The binder covered a short helix on Neurocan core from Paramuricea clavata, along with the loops beside it. The surface there is mixed: lysine, arginine and glutamate side chains project from the helix, with nonpolar patches near either end. The binder was an antibody Fv. All structures and binding outcomes here were computed, and none was measured in an experiment.

Target: MCYIVGNKTSHDYLTWPEAEKKCQRIGNNGHLVSIHSQSQQNFIRSLQRRRESIPMWIGLNDLGTEANYKWTDESTYNYSNWASGQPDNYFRKEDCIHLVVGTGTWNDNNCHENKYSYICKAYNGMCIYAPLFIFKILHII

Starting antibody: VH: QVQLQESGPGLVKPSQTLSLTCTVSAYSSTSNIDWNWIRQHPGKGLEWIGYISEFGYTNYNPSLKSRVTISRDTSKNQFSLKLSSVTAADTAVYYCARYDIYYSADSWGQGTTLTVSS VL: DIQMTQSPSSLSASVGDRVTITCRASQNIYYLLAWYQQKPGKVPKPLIYSASNLYSGVPSRFSGSGSGTDFTLTISSLQPEDVATYFCHQDQRSPFTFGAGTKLELK

Predicted starting complex, target first:
Amino acid sequence: MCYIVGNKTSHDYLTWPEAEKKCQRIGNNGHLVSIHSQSQQNFIRSLQRRRESIPMWIGLNDLGTEANYKWTDESTYNYSNWASGQPDNYFRKEDCIHLVVGTGTWNDNNCHENKYSYICKAYNGMCIYAPLFIFKILHII
Amino acid sequence: QVQLQESGPGLVKPSQTLSLTCTVSAYSSTSNIDWNWIRQHPGKGLEWIGYISEFGYTNYNPSLKSRVTISRDTSKNQFSLKLSSVTAADTAVYYCARYDIYYSADSWGQGTTLTVSS
Amino acid sequence: DIQMTQSPSSLSASVGDRVTITCRASQNIYYLLAWYQQKPGKVPKPLIYSASNLYSGVPSRFSGSGSGTDFTLTISSLQPEDVATYFCHQDQRSPFTFGAGTKLELK
């Protein structure tokens, strides 16, 4: 499994749906990242730190049913790391989840009005990308 | 400005492999581009076949997946479609297209007609 | 798979008429819908990207609207050169899919 980390420059920022679309095209079975444990959260946070801890989209959303959070890769929602007081669903239009600036805790926000960097995951180890740093992690079988 | 042109045979016999090439001129590459094949059956709608990304990753329509190979030759600014074991049902106009993450399919080739006939 | 359902499959209208074509996605595609125009014997021509943005060179009588699952293409005043088949398209999620098309004819 490979992780593809978006650039820190604002002209490369995407809305949440654009980011998921890009993740699906960059790598085999690619999606915005899902997070299932504190150890995985710590690793993802370390990737965010390599981008100056900017806000970054992750695959969590409640777009199907309000407050029914799902990962885009269809993996089980079994772990959370919400920022204090989150999710707050401000204006009832905050259906997409990003890593908070500086901390990497989770916040819900508008999927279409905000552009952030992103973290993708993909499989098969064929993660080739010239302007992004790619991190390969040992896949537990 | 980018221009795409399909080339290949106009006629293929059943059970053979269709091989098409798309030549890309006025090329400008970014990480947000992928190269697609789309077909249109006579008097019908459009069917997406698959793509190859600027990174070399491929994705194919599940309905065709076992028969499709898309490849690229970056030294020639070309990408290719191979469709194996063709039947009359594969008779169509075949298009290559550039997809952009934001603009979608923003540049199309002019199409090439493939007929599968004995 | 995201199914794209266009309505109507065909229509006839007079020069100067307002024409409306609809497209429904089976899943939320946000604003990531494109419209294409295809004249007989020609390649599809890009009209609209991201639901409402005109491609360069597209006449201002064309407009698009909608988000989520329900989208509309509008021609404010039909011209003879607008006779074509119109397709909606999503490339948010593989497999990429097109609507079956709407054939527009003059009365």
């Amino acid at each position: 499994m490979c992780y593809i980390v978006g650039n820190k420059t604002s002209h490369d920022y995407l809305t949440w749906p654009e980011a998921e679309k890009k993740c699906q095209r960059i790598g085999n079975n690619g999606h915005l990242v899902s997070i299932h444990s504190q150890s995985q959260q710590n690793f993802i946070r370390s990737l965010q730190r390599r981008r100056e801890s900017i806000p970054m989209w992750i695959g969590l959303n409640d777009l199907g049913t309000e407050a029914n959070y799902k990962w885009t890769d269809e993996s089980t929602y079994n772990y959370s790391n919400w920022a204090s007081g989150q999710p707050d669903n401000y204006f009832r239009k905050e259906d997409c989840i990003h890593l908070v600036v500086g901390t990497g805790t989770w916040n819900d926000n508008n999927c279409h009005e905000n552009k952030y960097s992103y973290i993708c995951k993909a499989y098969n180890g064929m993660c080739i990308y010239a302007p992004l740093f790619i991190f390969k992690i040992l896949h537990i079988i | 400005q980018v221009q795409l042109q399909e080339s290949g045979p106009g006629l293929v016999k059943p059970s053979q492999t269709l091989s098409l090439t798309c030549t890309v001129s006025a090329y400008s590459s970014t990480s947000n581009i992928d190269w697609n094949w789309i077909r249109q059956h006579p008097g019908k709608g459009l069917e997406w076949i698959g793509y190859i990304s600027e990174f070399g990753y491929t994705n194919y329509n599940p309905s065709l997946k076992s028969r499709v190979t898309i490849s690229r030759d970056t030294s020639k600014n070309q990408f290719s479609l191979k469709l194996s074991s063709v039947t009359a049902a594969d008779t169509a106009v075949y298009y290559c297209a550039r997809y952009d993450i934001y603009y979608s399919a923003d540049s199309w080739g002019q199409g090439t007609t493939l007929t599968v006939s004995s | 798979d995201i199914q794209m359902t266009q309505s109507p499959s065909s229509l006839s209208a007079s020069v100067g008429d307002r024409v409306t074509i609809t497209c429904r996605a089976s899943q939320n595609i946000y604003y990531l819908l494109a419209w294409y125009q295809q004249k007989p014997g020609k390649v599809p021509k890009p009209l609209i990207y991201s639901a409402s943005n005109l491609y360069s060179g597209v006449p201002s009588r064309f407009s698009g609207s909608g988000s989520g699952t329900d989208f509309t293409l509008t021609i404010s005043s039909l011209q003879p050169e607008d006779v074509a088949t119109y397709f909606c398209h999503q490339d948010q999620r593989s497999p990429f899919t097109f609507g079956a098309g709407t054939k527009l004819e003059l009365k």

Numbering runs sequentially along each chain, and residues without a heavy-chain or light-chain label belong to the target. Each design was built on the parent sequence, meaning the best one so far.

The first design made heavy-chain D34→N, removing a salt bridge to R25, and light-chain Y31→H, replacing a ring that rested against H112. The mutant was predicted to bind better and became the parent sequence. Both new side chains only grazed their partners, so the contacts did not explain the gain.

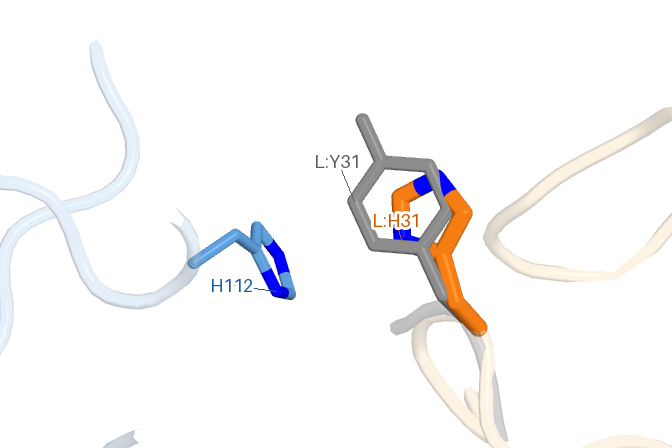
Light-chain Y31→H beside H112, with the old side chain gray, the new one orange and target residues blue. Here and below, any dashes link polar atoms that lie close in one sampled model; only those that persist from model to model count as bonds in the text.

Next came heavy-chain S31→A, N34→R and Y102→F, with light-chain Y30→W. The old residues had, respectively, hydrogen-bonded to K22, grazed R25, touched E18, and lain against W16, P17, L63 and H112. What these edits did, basically, was cut predicted binding sharply. No reliable complex emerged. An arginine facing R25 may have been repelled, though that edit was not tested alone.

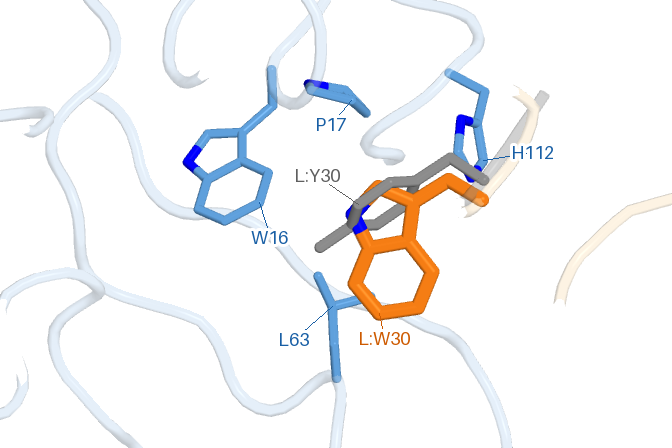
Light-chain Y30→W near W16, P17, L63 and H112, with the variant laid onto the earlier pose.

Heavy-chain N32→Q lengthened a hydrogen-bond partner of K22, while heavy-chain Y99→I replaced a ring at the edge of R25. With this pair, predicted affinity fell steeply. The antibody could not be placed with confidence, perhaps because the longer amide missed K22 or the tyrosine had been supporting its own loop.

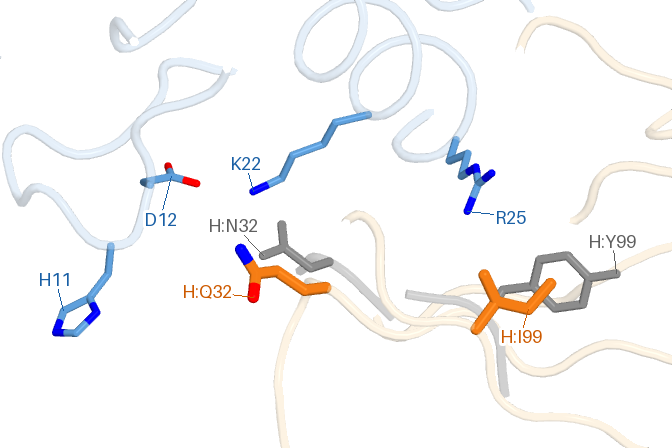
Heavy-chain N32→Q and Y99→I near K22 and R25, with the variant laid onto the earlier pose.

Light-chain D91→L removed salt bridges to K21 and R25, and light-chain F96→Q removed a ring lying against R25. This mutant was modelled as a far weaker binder. It sat differently, with both new residues hydrogen-bonding to the G125 backbone and the leucine touching M126. Without the acid and the ring, little may have held it to the helix's positive charges.

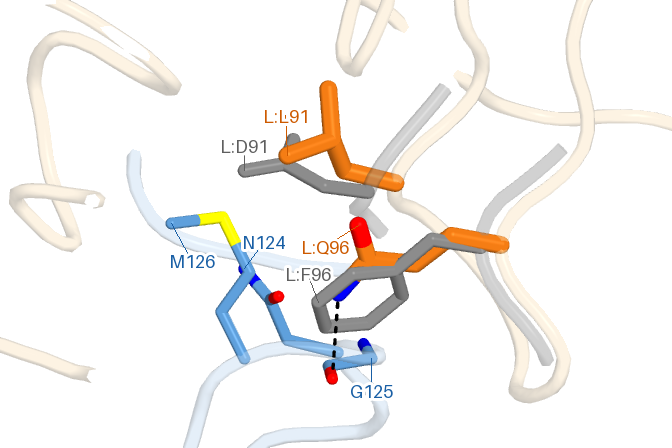
Light-chain D91→L and F96→Q near N124, G125 and M126, with the old binder laid onto the new pose.

Another design combined heavy-chain N34→T and Y99→Q, both at the fringe of R25, heavy-chain Y57→T, which had covered G27, and light-chain R93→Q, which had brushed Q24. Their net effect was a large drop in predicted binding. No dependable pose remained. Trading two broad rings for smaller polar groups may have left too little surface to hold one.

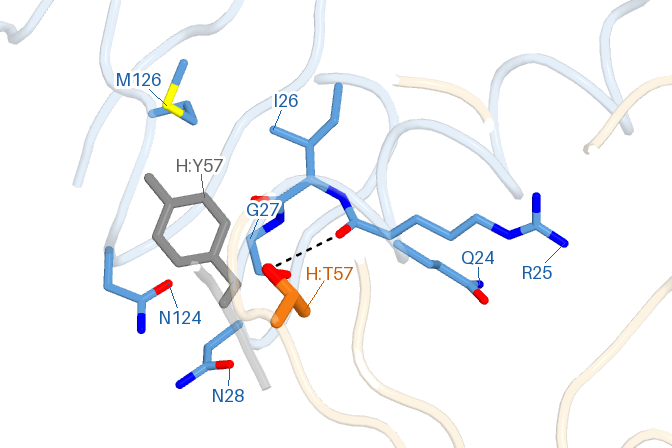
Heavy-chain Y57→T near I26, G27, N28 and N124.

Heavy-chain Y99→W enlarged the ring bordering R25, and heavy-chain Y102→F took the hydroxyl off the ring touching E18. Predicted affinity fell. The phenylalanine reached L14 as well as E18, but the tryptophan found no lasting partner. The pose shifted, gaining contacts at I4 and the R25 backbone while losing others, including the hydrogen bond from heavy-chain S31 to K22. The bulkier tryptophan may have forced that move.

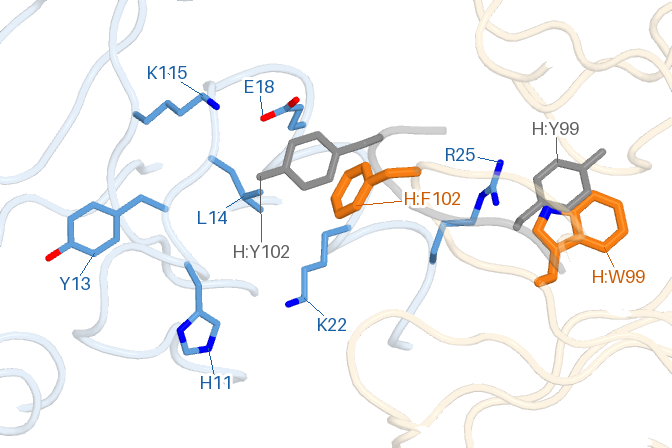
Heavy-chain Y102→F and Y99→W near L14, E18, K22 and R25.

Heavy-chain Y102→F returned alongside heavy-chain I101→L, whose isoleucine had spanned E18, K21, K22 and R25. With them came light-chain Y30→F, on the patch around P17 and L63, and light-chain Q92→Y, which had skimmed K21 and Q24. The combination was predicted to strengthen binding and became the parent sequence. Both new heavy-chain residues reached L14, and the leucine kept a backbone hydrogen bond to K21. Light-chain F30 stayed on its patch, light-chain Y92 met P17, and light-chain R93 gained a salt bridge to E20. Fuller burial of nonpolar surface was a plausible shared cause.

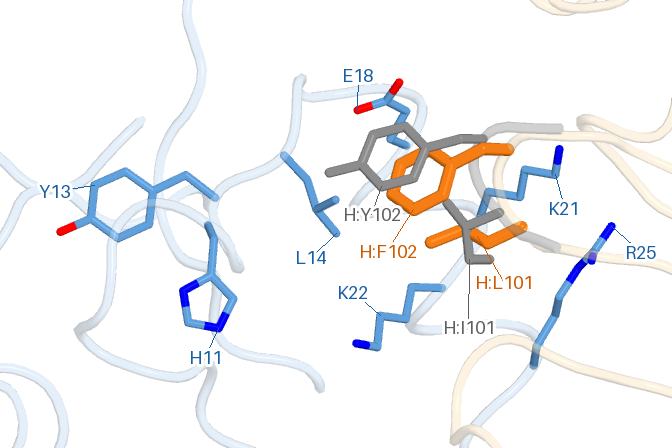
Heavy-chain I101→L and Y102→F near L14, E18, K21 and K22.

The next edits were heavy-chain N34→T and light-chain F96→Y, both against R25, light-chain H31→Y, restoring the tyrosine beside H112, and light-chain L32→F, at P17. Together they boosted predicted binding, giving a new parent sequence. Light-chain Y31 now hydrogen-bonded to T15 and E18, and light-chain F32 spread across P17, E18 and K21. The threonine stayed against R25, to which light-chain Y96 added a hydrogen bond. Rings that covered surface and satisfied polar groups apparently outweighed a few lost contacts, including the E20 salt bridge.

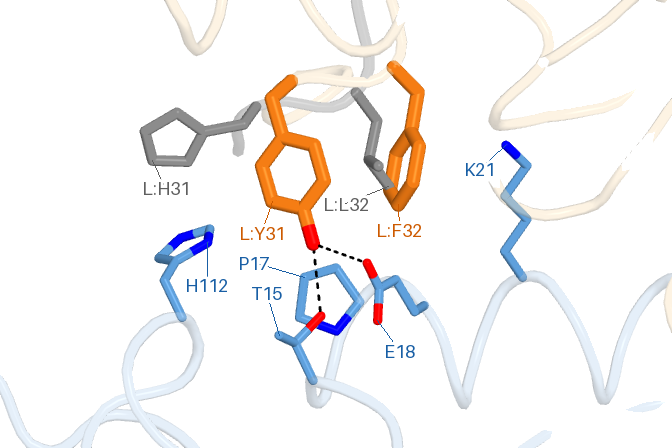
Light-chain L32→F and H31→Y near T15, P17, E18, K21 and H112.

Heavy-chain Y99→R, at the margin of R25, was joined by light-chain F30→R, which had covered P17, L63 and H112, light-chain D91→E, the acid bridging K21 and R25, and light-chain Y96→F, a hydrogen-bond partner of R25. The antibody's predicted affinity plunged. Neither arginine held a contact, and the pose slid. Both salt bridges disappeared, as did the ring's hydrogen bond to R25. Extra positive charge probably suited neither the nonpolar patch nor the basic helix face.

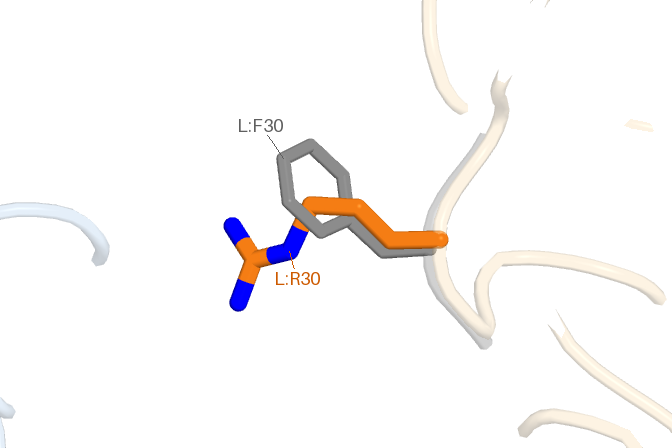
Light-chain F30→R, with the old binder laid onto the new pose and no target residue close enough to draw.

Heavy-chain Y51→D replaced a ring that touched R25 and hydrogen-bonded to the Q24 backbone, and heavy-chain Y57→K replaced one spanning I26 to N28 and bonding to N124. Heavy-chain F102→L altered the contact with L14 and E18, and light-chain D91→G removed the acid serving K21 and R25. The mutant was computed to bind far more weakly. It had no trustworthy pose, probably because several anchors went at once.

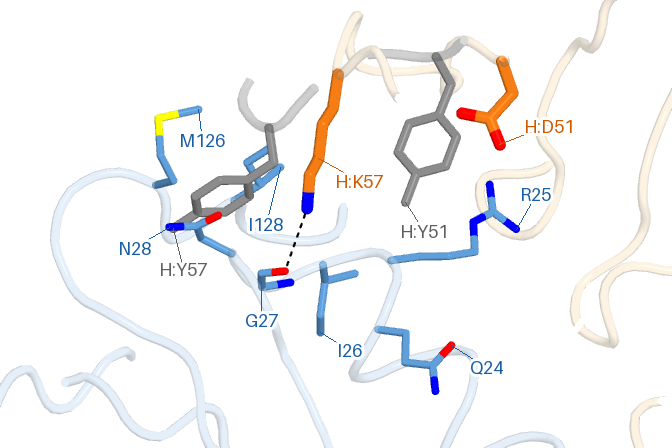
Heavy-chain Y57→K and Y51→D near Q24, R25, I26, G27 and N28.

Then came heavy-chain S31→Q, at the hydrogen bond to K22, heavy-chain F102→Y, over L14 and E18, light-chain F32→W, across P17, E18 and K21, and light-chain R93→Q, beside Q24. What they did was reduce predicted binding greatly. The heavy-chain glutamine merely brushed K22, the tryptophan lost P17, and both heavy-chain L101 and Y102 missed L14. The larger side chains may have spoiled a close fit.

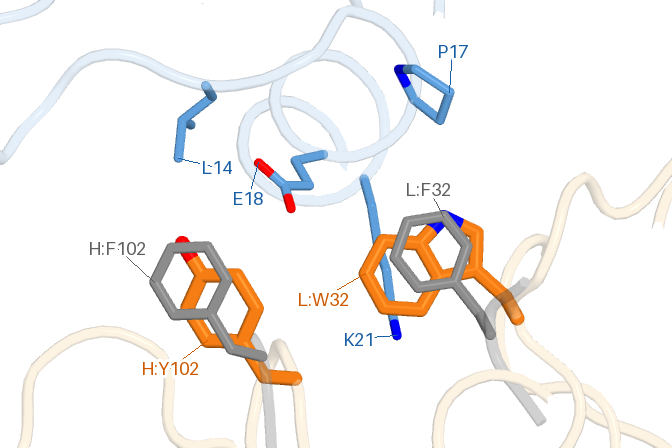
Light-chain F32→W and heavy-chain F102→Y near L14, P17, E18 and K21.

Heavy-chain Y57→L and F102→H changed the rings reaching N124 and L14, respectively. Light-chain Y31→H replaced the hydrogen-bond partner of T15 and E18, and light-chain D91→E lengthened the acid at K21 and R25. Through these edits, predicted affinity fell a long way. The glutamate kept both salt bridges, and the heavy-chain and light-chain histidines hydrogen-bonded to E18 and H112, respectively. But the edited residues no longer reached N124, L14 or T15, and light-chain Y96 lost its bond to R25. New polar contacts apparently could not make up for those losses.

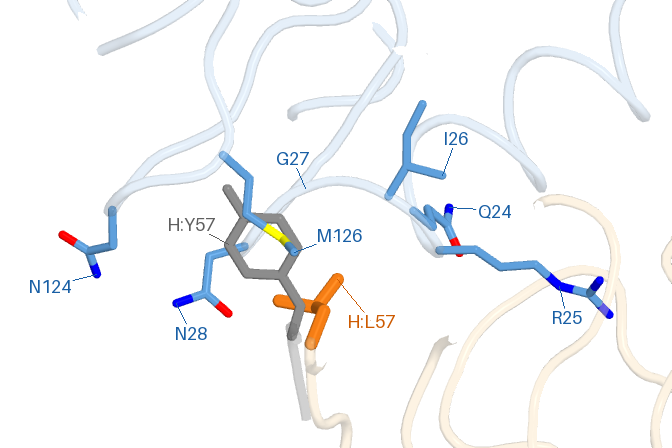
Heavy-chain Y57→L near I26, G27, N28 and N124.

Heavy-chain S31→A and N32→T replaced two hydrogen-bond partners of K22, accompanied by light-chain F32→W, over P17, E18 and K21, and light-chain R93→T, near Q24. This mutant came out weaker in the prediction. Both bonds to K22 vanished, although the heavy-chain threonine still touched it. As in the earlier design with this tryptophan, it missed P17 and the heavy chain lost L14, suggesting that the larger ring nudged its neighbors away.

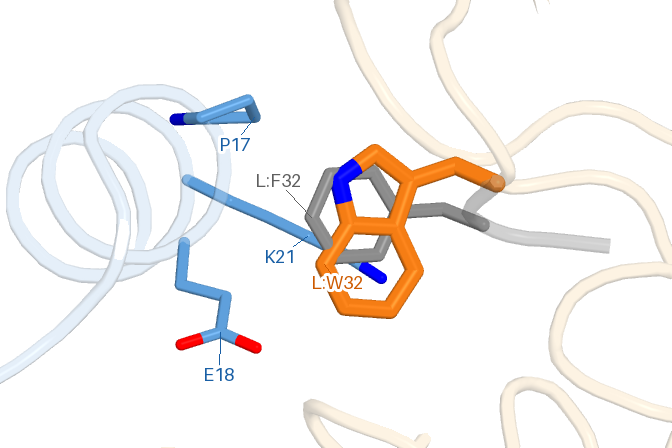
Light-chain F32→W near P17, E18 and K21.

A further design made heavy-chain Y57→Q, over I26 to N28 and N124, and heavy-chain L101→M, against L14, K21 and K22. It added light-chain F30→G, on the P17 and L63 patch, and light-chain R93→N, by Q24. The effect was to weaken predicted binding severely. The placement became uncertain, plausibly because rings had been stripped from both ends of the site.

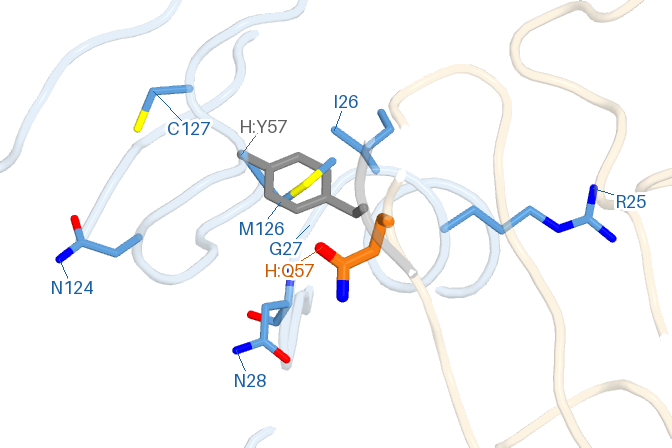
Heavy-chain Y57→Q near I26, G27, N28 and N124.

Heavy-chain N32→Y replaced a hydrogen-bond partner of K22, heavy-chain L101→E and F102→Y changed the pair covering L14, and light-chain Y92→R replaced a ring against K21. With these edits, predicted affinity dropped sharply. No convincing complex formed. A glutamate beside L14 and E18 and an arginine beside K21 could each have been unfavorable.

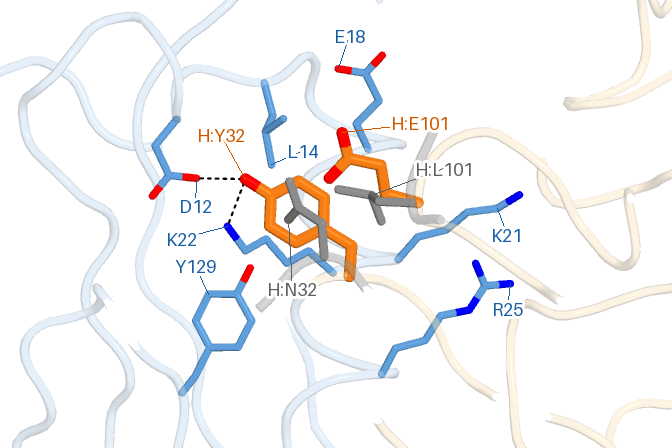
Heavy-chain L101→E and N32→Y near L14, E18, K21, K22 and R25.

The best design overall was the eighth, predicted to bind far better than the start, with a confidently modelled interface. It carried heavy-chain D34→T, I101→L and Y102→F, and light-chain Y30→F, L32→F, Q92→Y and F96→Y.

Final antibody: VH: QVQLQESGPGLVKPSQTLSLTCTVSAYSSTSNITWNWIRQHPGKGLEWIGYISEFGYTNYNPSLKSRVTISRDTSKNQFSLKLSSVTAADTAVYYCARYDLFYSADSWGQGTTLTVSS VL: DIQMTQSPSSLSASVGDRVTITCRASQNIFYFLAWYQQKPGKVPKPLIYSASNLYSGVPSRFSGSGSGTDFTLTISSLQPEDVATYFCHQDYRSPYTFGAGTKLELK

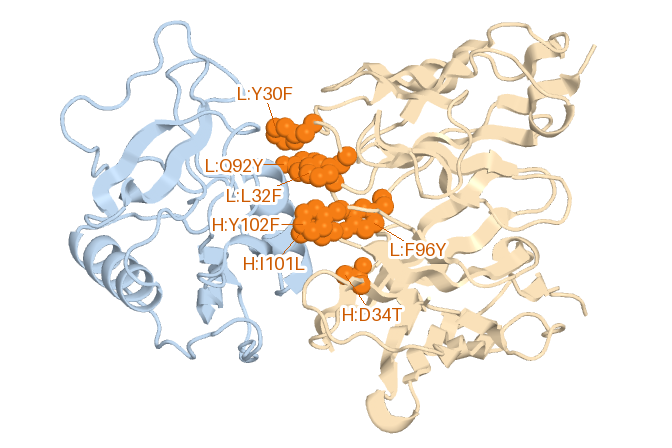
The final complex, with the target pale blue, the binder pale orange and side chains that differ from the start as orange spheres.

Because edits always came in groups, the preferences at single positions remain inferences. At the center of the site, the predictions favored one short acid, light-chain D91, pairing with K21 and R25. Neutral side chains completed the setting for R25: heavy-chain T34 and Y51, and light-chain Y96. K22 suited the small hydrogen-bonding groups of heavy-chain S31 and N32.

Around that core, the predictions favored nonpolar cover: heavy-chain L101 and F102 for L14, light-chain F30 and F32 for the P17 region, and heavy-chain F55 for I26. Tyrosine suited places where a ring could also hydrogen-bond, as light-chain Y31 did with T15 and E18, and heavy-chain Y57 with N124.

The predictions argued against adding positive charge near K21 and R25, putting charge on the nonpolar patches, or introducing tryptophan at light-chain positions 30 and 32. Every design that replaced light-chain D91, heavy-chain Y57 or heavy-chain Y99 also fared worse, even though that last tyrosine made little contact with the target.